# Antibody variants against a DUF4031 domain-containing protein

The target, a DUF4031 domain-containing protein: MTVYIDPPTWPGHGRMWSHLVSDVSFEELHAFAASIGCPLRAFERDHYDVPEARYADAVRAGAREVGSKEIVRRITEAGLRRPKGRPAPPDVGRSALP

The starting antibody Fv, numbered sequentially along each chain: VH: QVQLQESGPGLVKPSETLSLTCTVSGGSVSSSDDTWGWIRQPPGKGLEWIGSILGGEIPLYNPSLKSRVTISVDTSKNQFSLKMNSMTAADTAVYYCARGRVWDDESPESGSGKGLDYWGQGTLVTVSS VL: QSALTQPPSVSGAPGQRVAISCTGSSAKIGLIHFVHWYQQLPRTAPKLLIYGGSNRPSGVPDRFSGSQSGTSASLVITGLQPEDEADYFCQSFDRSIIATVFGTGTKVTVL

All structures and binding effects here are computer predictions, not measurements.

## Variant 1: heavy E106D

Compared with the starting design, our first lead, should heavy E106D be considered a gain-of-binding variant?

Prediction: No, binding is about neutral. Heavy Glu106, in CDR-H3, has no stable contact, while the shorter aspartate forms a salt bridge with target Arg15. The bridge may only repay the cost of stripping water from two charges. The lead is unchanged.

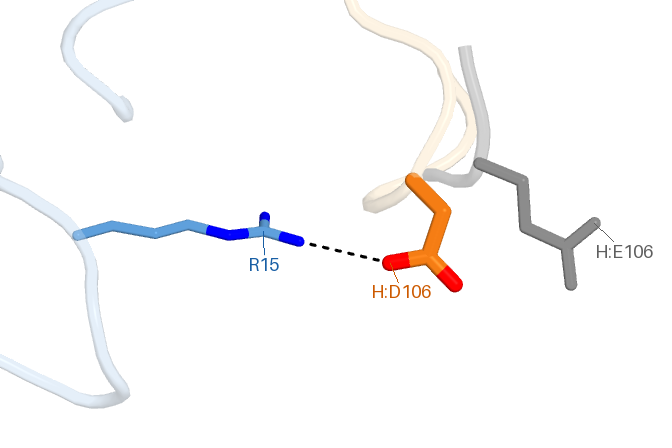
Heavy E106D beside target Arg15, with the old side chain gray, the new one orange and target residues blue. Only one of the repeated predictions is pictured each time, with dashes for its possible hydrogen bonds; the discussion ignores those that don't recur across predictions.

## Variant 2: heavy L60P

Say we engineer heavy L60P into the binder. Do we expect a gain, a loss or no real change in binding?

Prediction: A large loss. Heavy Leu60, in CDR-H2, rests against His30 and Ala31 on a target helix. The proline variant cannot be docked reliably, perhaps because its rigid ring distorts the antibody backbone. Leucine stays.

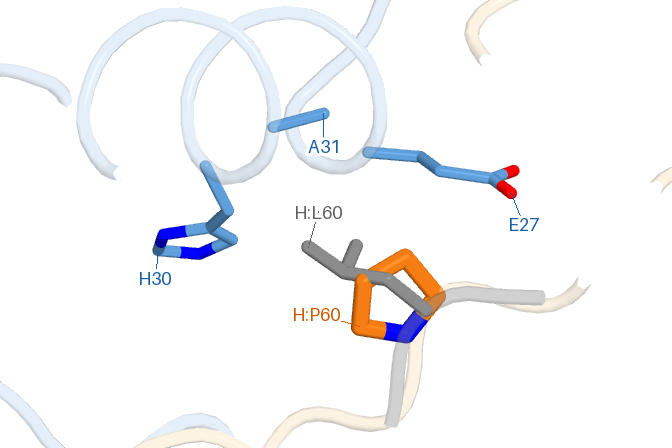
Heavy L60P with target Glu27, His30 and Ala31.

## Variant 3: heavy S110F/light F34M

Is heavy S110F/light F34M predicted to improve or worsen binding?

Prediction: It worsens it greatly. Heavy position 110 only grazes the target with either side chain. Light Phe34, in CDR-L1, lies against target Ile36, Asp57 and Arg60, whereas methionine reaches Ile36 and Ala61. Heavy Trp103 also loses target Ile36, and heavy Asp105 its salt bridge with target Arg41. Neither mutation can be blamed alone, and both are dropped.

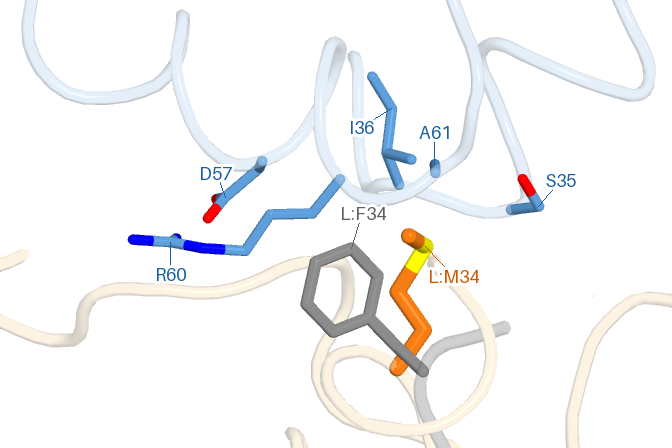
Light F34M with target Ile36, Asp57, Arg60 and Ala61.

## Variant 4: heavy L60F

Which direction does predicted affinity move with heavy L60F?

Prediction: Downward. Phenylalanine touches target His30 and Ala31 just as leucine does, but neighbouring heavy Leu54 trades target His30 for Leu40. The larger ring may crowd this spot. Since proline also fares badly, the site seems to need leucine's shape as well as its nonpolar character, and leucine is kept.

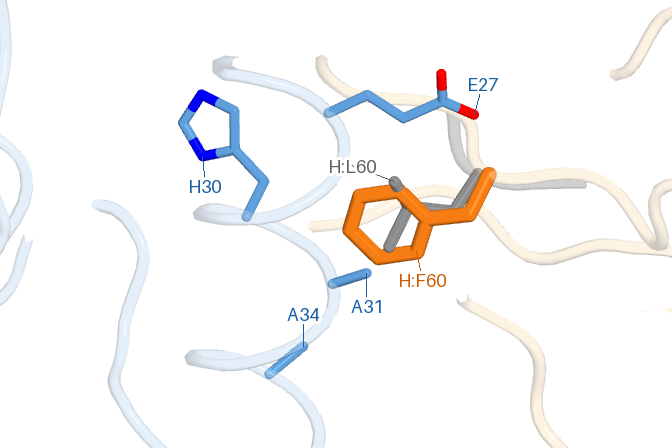
Heavy L60F with target Glu27, His30, Ala31 and Ala34.

## Variant 5: light F34W

I only have budget for variants predicted to improve binding. Does light F34W qualify?

Prediction: It doesn't; binding is essentially flat. Of phenylalanine's target partners, tryptophan keeps Arg60 but loses Ile36 and Asp57, while heavy Asp105 switches its salt bridge from target Arg41 to Arg15. A broad aromatic face against arginine may make up for the lost contacts. The lead keeps phenylalanine.

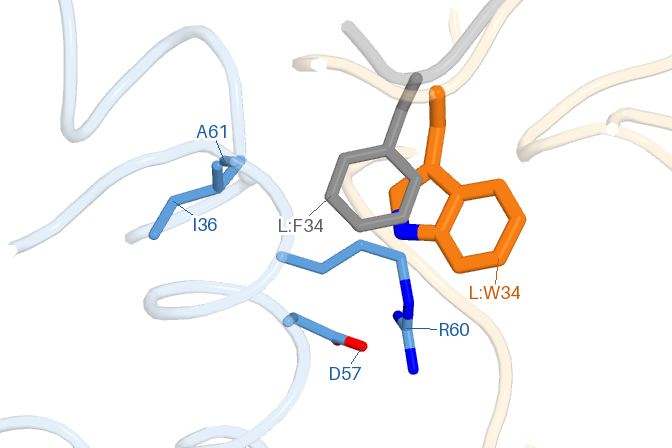
Light F34W with target Ile36, Asp57, Arg60 and Ala61.

## Variant 6: heavy I58Y/V102K

Should heavy I58Y/V102K be considered a gain-of-binding variant?

Prediction: No, it loses a great deal of binding. In CDR-H2, heavy Ile58 touches target His30 and Leu40; tyrosine exchanges Leu40 for Glu27. In CDR-H3, Lys102 keeps valine's contacts with the target's Gly37–Pro39 loop and adds a hydrogen bond to the target Ala34 backbone, while heavy Trp103 loses target Ile36. Lost nonpolar contact or a partly buried charge could be responsible. Neither mutation is kept.

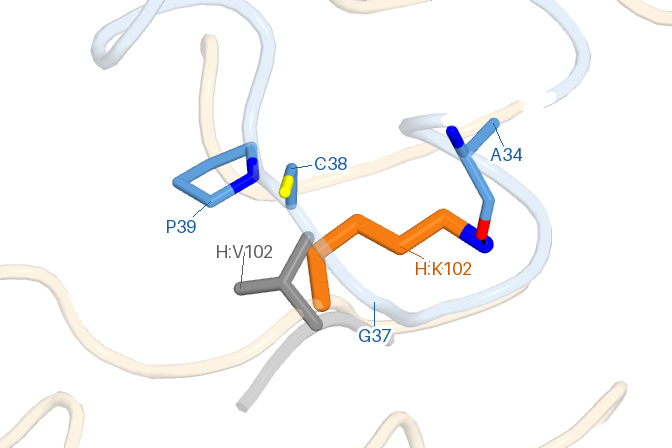
Heavy V102K with target Ala34, Gly37, Cys38 and Pro39.

## Variant 7: heavy L54R/D104H

Say we introduce heavy L54R/D104H. Do we expect a gain, a loss or no real change in binding?

Prediction: A large loss. Heavy Leu54, in CDR-H2, sits against target His30 and Ala34, while heavy Asp104 merely brushes target Arg54. The variant yields no trustworthy binding arrangement. A long, charged arginine on a largely nonpolar patch is a plausible cause, though the histidine may contribute. The lead stands.

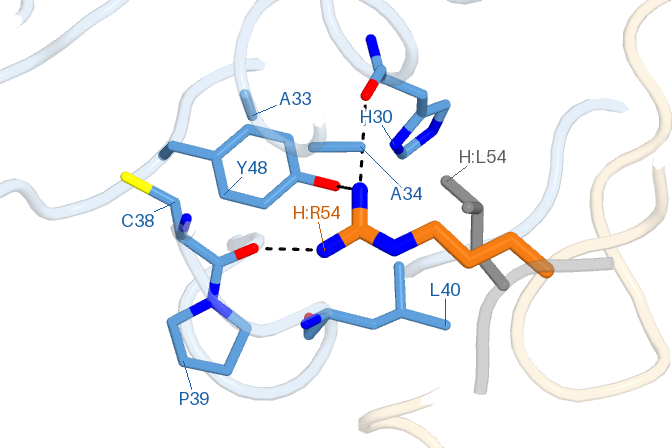
Heavy L54R with target His30, Ala34, Leu40 and nearby residues.

## Variant 8: heavy S32L

Is heavy S32L predicted to improve or worsen binding?

Prediction: It improves it. Heavy Ser32, in CDR-H1, touches target Arg41 and forms a backbone-to-backbone hydrogen bond with target Leu40. Leucine preserves both and also nestles against Leu40, probably burying more nonpolar surface. This variant becomes the current lead.

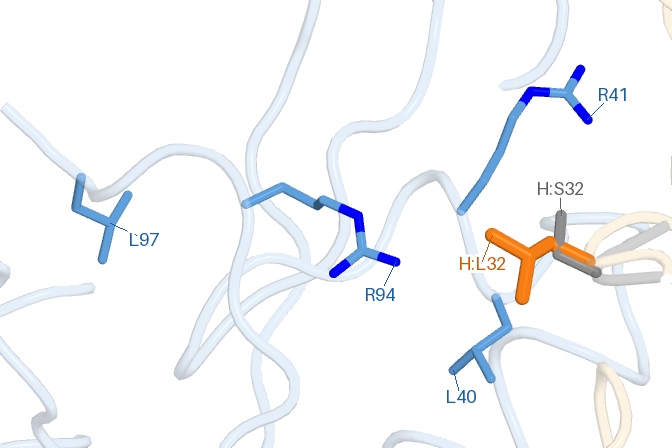
Heavy S32L with target Leu40, Arg41, Arg94 and Leu97.

## Variant 9: heavy S31D/light F93Y

Which direction does predicted affinity move with heavy S31D/light F93Y?

Prediction: Upward. Heavy position 31 has no stable contact before or after. In CDR-L3, light Tyr93 covers target Ala31, Phe32 and Ser35 as phenylalanine does, and heavy Trp103 loses target Pro51. These contacts do not explain the gain, and neither mutation can be credited alone. Both join the current lead.

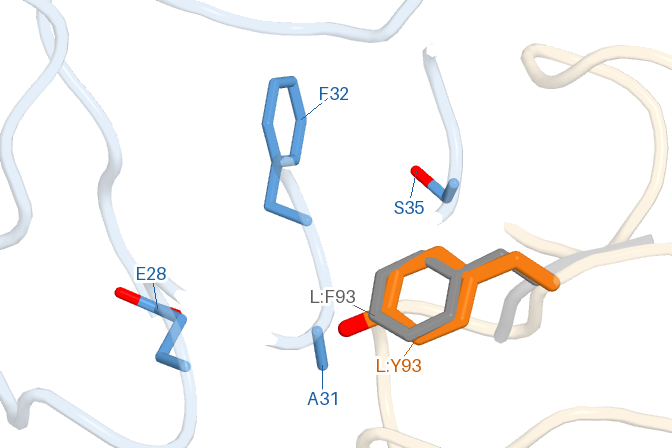
Light F93Y with target Glu28, Ala31, Phe32 and Ser35.

## Variant 10: light F34L/Y93L

My budget covers only predicted improvements in binding. Does light F34L/Y93L qualify?

Prediction: It doesn't; binding goes down. Light Phe34 contacts target Asp57 in the current lead, but leucine only skims that area. Light Leu93 keeps target Ala31 and Ser35 but loses Phe32, and light Arg95 loses its hydrogen bond to the target Ala61 backbone. Two leucines probably cover less than two rings, though their separate effects are unknown. Both rings stay.

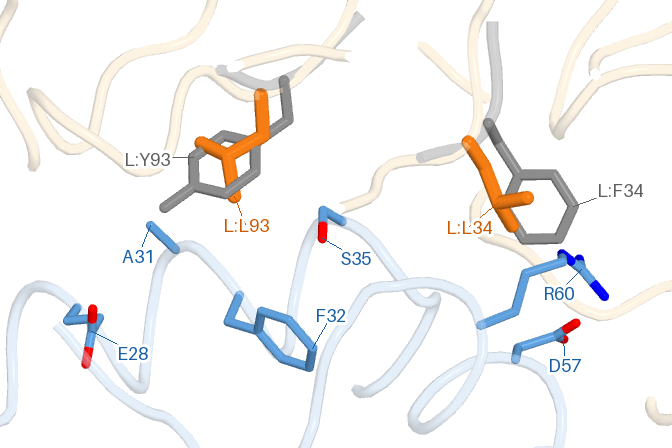
Light F34L/Y93L with target Ala31, Phe32, Ser35, Asp57 and nearby residues.

## Variant 11: light I98D

Should light I98D be considered a gain-of-binding variant?

Prediction: No, it loses binding. Light Ile98, in CDR-L3, leans on target Met1 and Glu28. Aspartate gives up that packing and places a negative charge near Glu28, which likely repels it. Light Tyr93 also loses target Phe32. Isoleucine is retained.

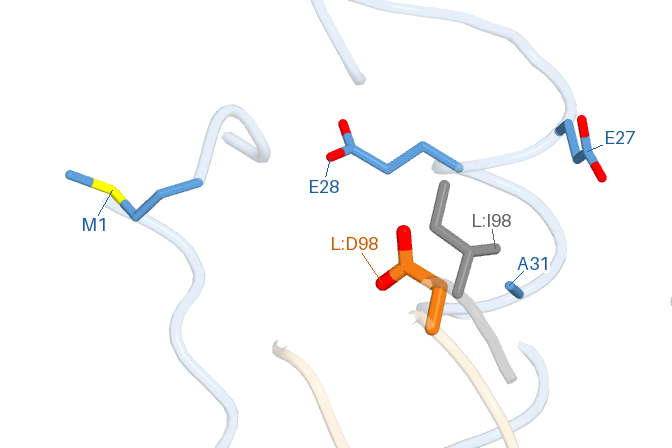
Light I98D with target Met1, Glu27, Glu28 and Ala31.

## Variant 12: heavy D33I/W103K

Say we build in heavy D33I/W103K. Do we expect a gain, a loss or no real change in binding?

Prediction: A large loss. Heavy Asp33, in CDR-H1, forms a salt bridge with target Arg41, which isoleucine cannot do. Heavy Trp103 lies against target Arg54, whereas Lys103 hydrogen-bonds to it through the backbone. The antibody shifts, and heavy Leu32 loses its packing against target Leu40. Removing an acid and adding a base near arginines probably hurts, but either mutation could dominate. Both are discarded.

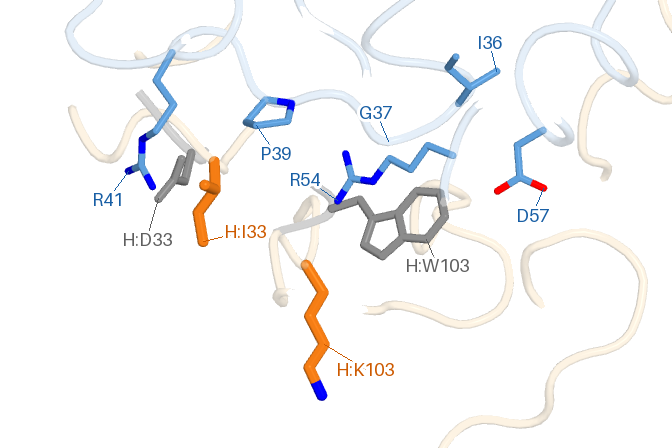
Heavy D33I/W103K with target Pro39, Arg41, Arg54 and nearby residues.

## Variant 13: heavy V102S

Is heavy V102S predicted to improve or worsen binding?

Prediction: It improves it. Valine touches target Gly37, Cys38 and Pro39, and serine only Pro39. However, heavy Trp103 gains target Ile36 and Cys38, and heavy Leu60 gains target His30. A smaller residue may let the tryptophan settle against the target, consistent with its loss of Ile36 in the Lys102 variant. This becomes the current lead.

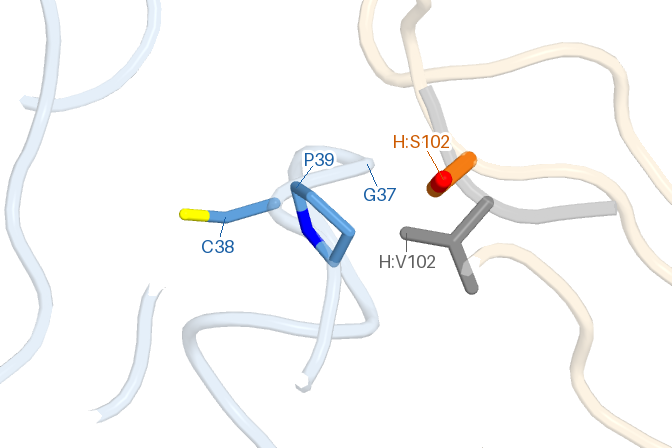
Heavy V102S with target Gly37, Cys38 and Pro39.

## Variant 14: heavy E106D

Which direction does predicted affinity move with heavy E106D in the current lead?

Prediction: Nowhere much; it stays put. Aspartate again makes a salt bridge with target Arg15 where glutamate has no lasting contact. Heavy Ser112 gains a hydrogen bond to target Asp57, while light Arg95 loses target Gly62. As before, the bridge seems to be worth little, and glutamate stays.

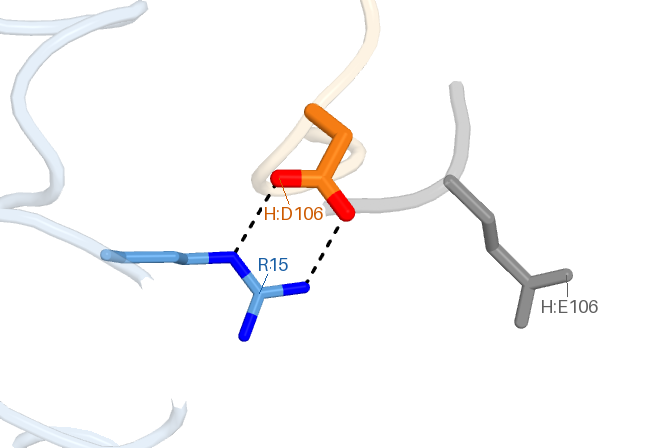
Heavy E106D beside target Arg15, with the old binder laid onto the new pose.

## Variant 15: heavy D34N

I can only afford variants predicted to bind better. Does heavy D34N qualify?

Prediction: It doesn't; binding is about level. Heavy position 34, in CDR-H1, makes no persistent contact as either residue, which probably explains why its charge matters little. Heavy Glu106 picks up a salt bridge with target Arg15, again without evident benefit. The lead is unchanged.

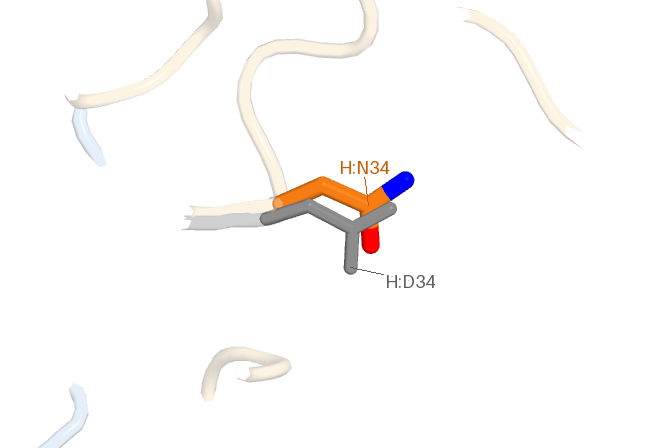
Heavy D34N, with no target residue close enough to be drawn.

## Variant 16: heavy W103Y/light L31G

Should heavy W103Y/light L31G be considered a gain-of-binding variant?

Prediction: No, binding is roughly neutral. Heavy Tyr103 keeps tryptophan's backbone hydrogen bond with target Gly37 and its contacts with Gly37–Pro39, Pro51 and Arg54, losing only Ile36. Light Gly31 gives up leucine's faint contact with target Arg60 and Ala61. Another aromatic ring apparently serves at heavy 103, though it is not tested alone. Neither mutation is adopted.

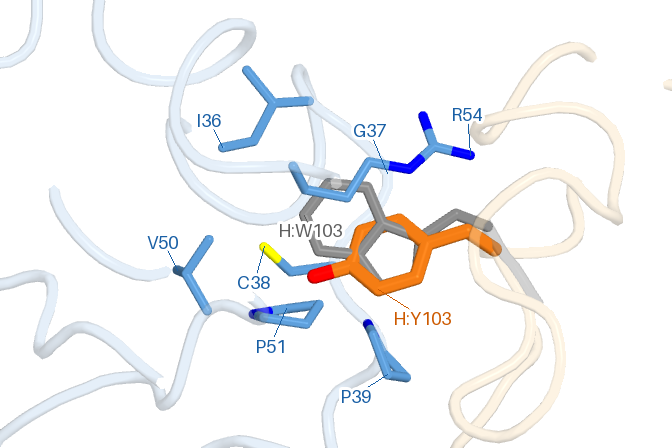
Heavy W103Y with target Ile36–Pro39, Val50, Pro51 and Arg54.

## Variant 17: heavy I58D

Say we engineer in heavy I58D. Do we expect a gain, a loss or no real change in binding?

Prediction: A large loss. Aspartate holds neither of isoleucine's target partners, His30 and Leu40, and heavy Leu60 slips from target His30 to Glu27. A short, charged side chain probably cannot cover this largely nonpolar patch. The Tyr58 variant also loses Leu40, suggesting that this contact matters. Isoleucine stays.

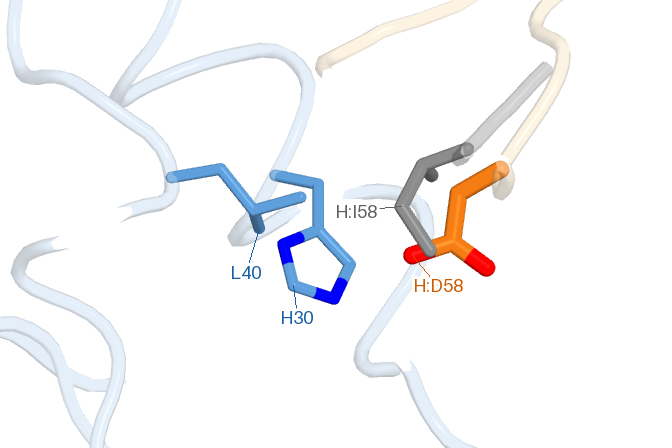
Heavy I58D with target His30 and Leu40.

## What this target wants from a binder

The best design is variant 13, which carries heavy S31D/S32L/V102S and light F93Y. It is predicted to bind far better than the starting design, with a confidently modelled interface.

Its sequence: VH: QVQLQESGPGLVKPSETLSLTCTVSGGSVSDLDDTWGWIRQPPGKGLEWIGSILGGEIPLYNPSLKSRVTISVDTSKNQFSLKMNSMTAADTAVYYCARGRSWDDESPESGSGKGLDYWGQGTLVTVSS VL: QSALTQPPSVSGAPGQRVAISCTGSSAKIGLIHFVHWYQQLPRTAPKLLIYGGSNRPSGVPDRFSGSQSGTSASLVITGLQPEDEADYFCQSYDRSIIATVFGTGTKVTVL

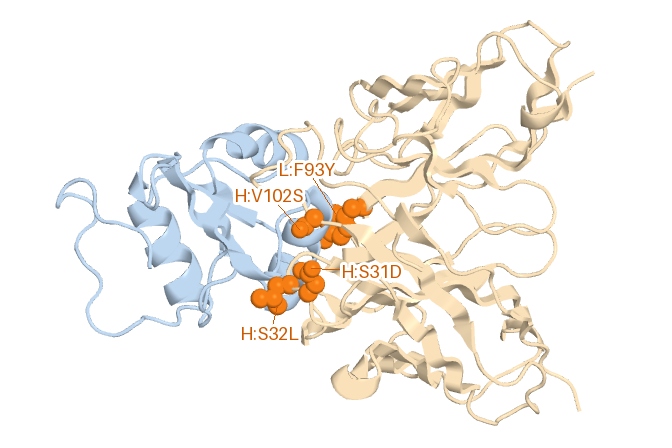
The final complex, with the target pale blue, the binder pale orange and side chains that differ from the start as orange spheres.

The predictions favor aliphatic side chains around target His30, Ala31, Ala34 and Leu40: leucine at heavy 32, 54 and 60, and isoleucine at heavy 58. They favor a small residue at heavy 102 beside tryptophan, or possibly tyrosine, at heavy 103, spanning the target's Gly37–Pro39 loop, Pro51 and Arg54. Heavy Asp33 pairs with target Arg41 in both the starting and final designs, though its value is never isolated.

On the light chain, they favor aromatic rings at 34, facing target Arg60, and at 93, facing target Ala31, Phe32 and Ser35, along with isoleucine at 98 beside target Glu28.

The predictions argue against aspartate at heavy 58 or light 98, and against proline or phenylalanine at heavy 60. Positive charges at heavy 54, 102 or 103 are suspect, although each appears only alongside another mutation. An extra salt bridge from heavy 106 to target Arg15 offers no clear predicted gain.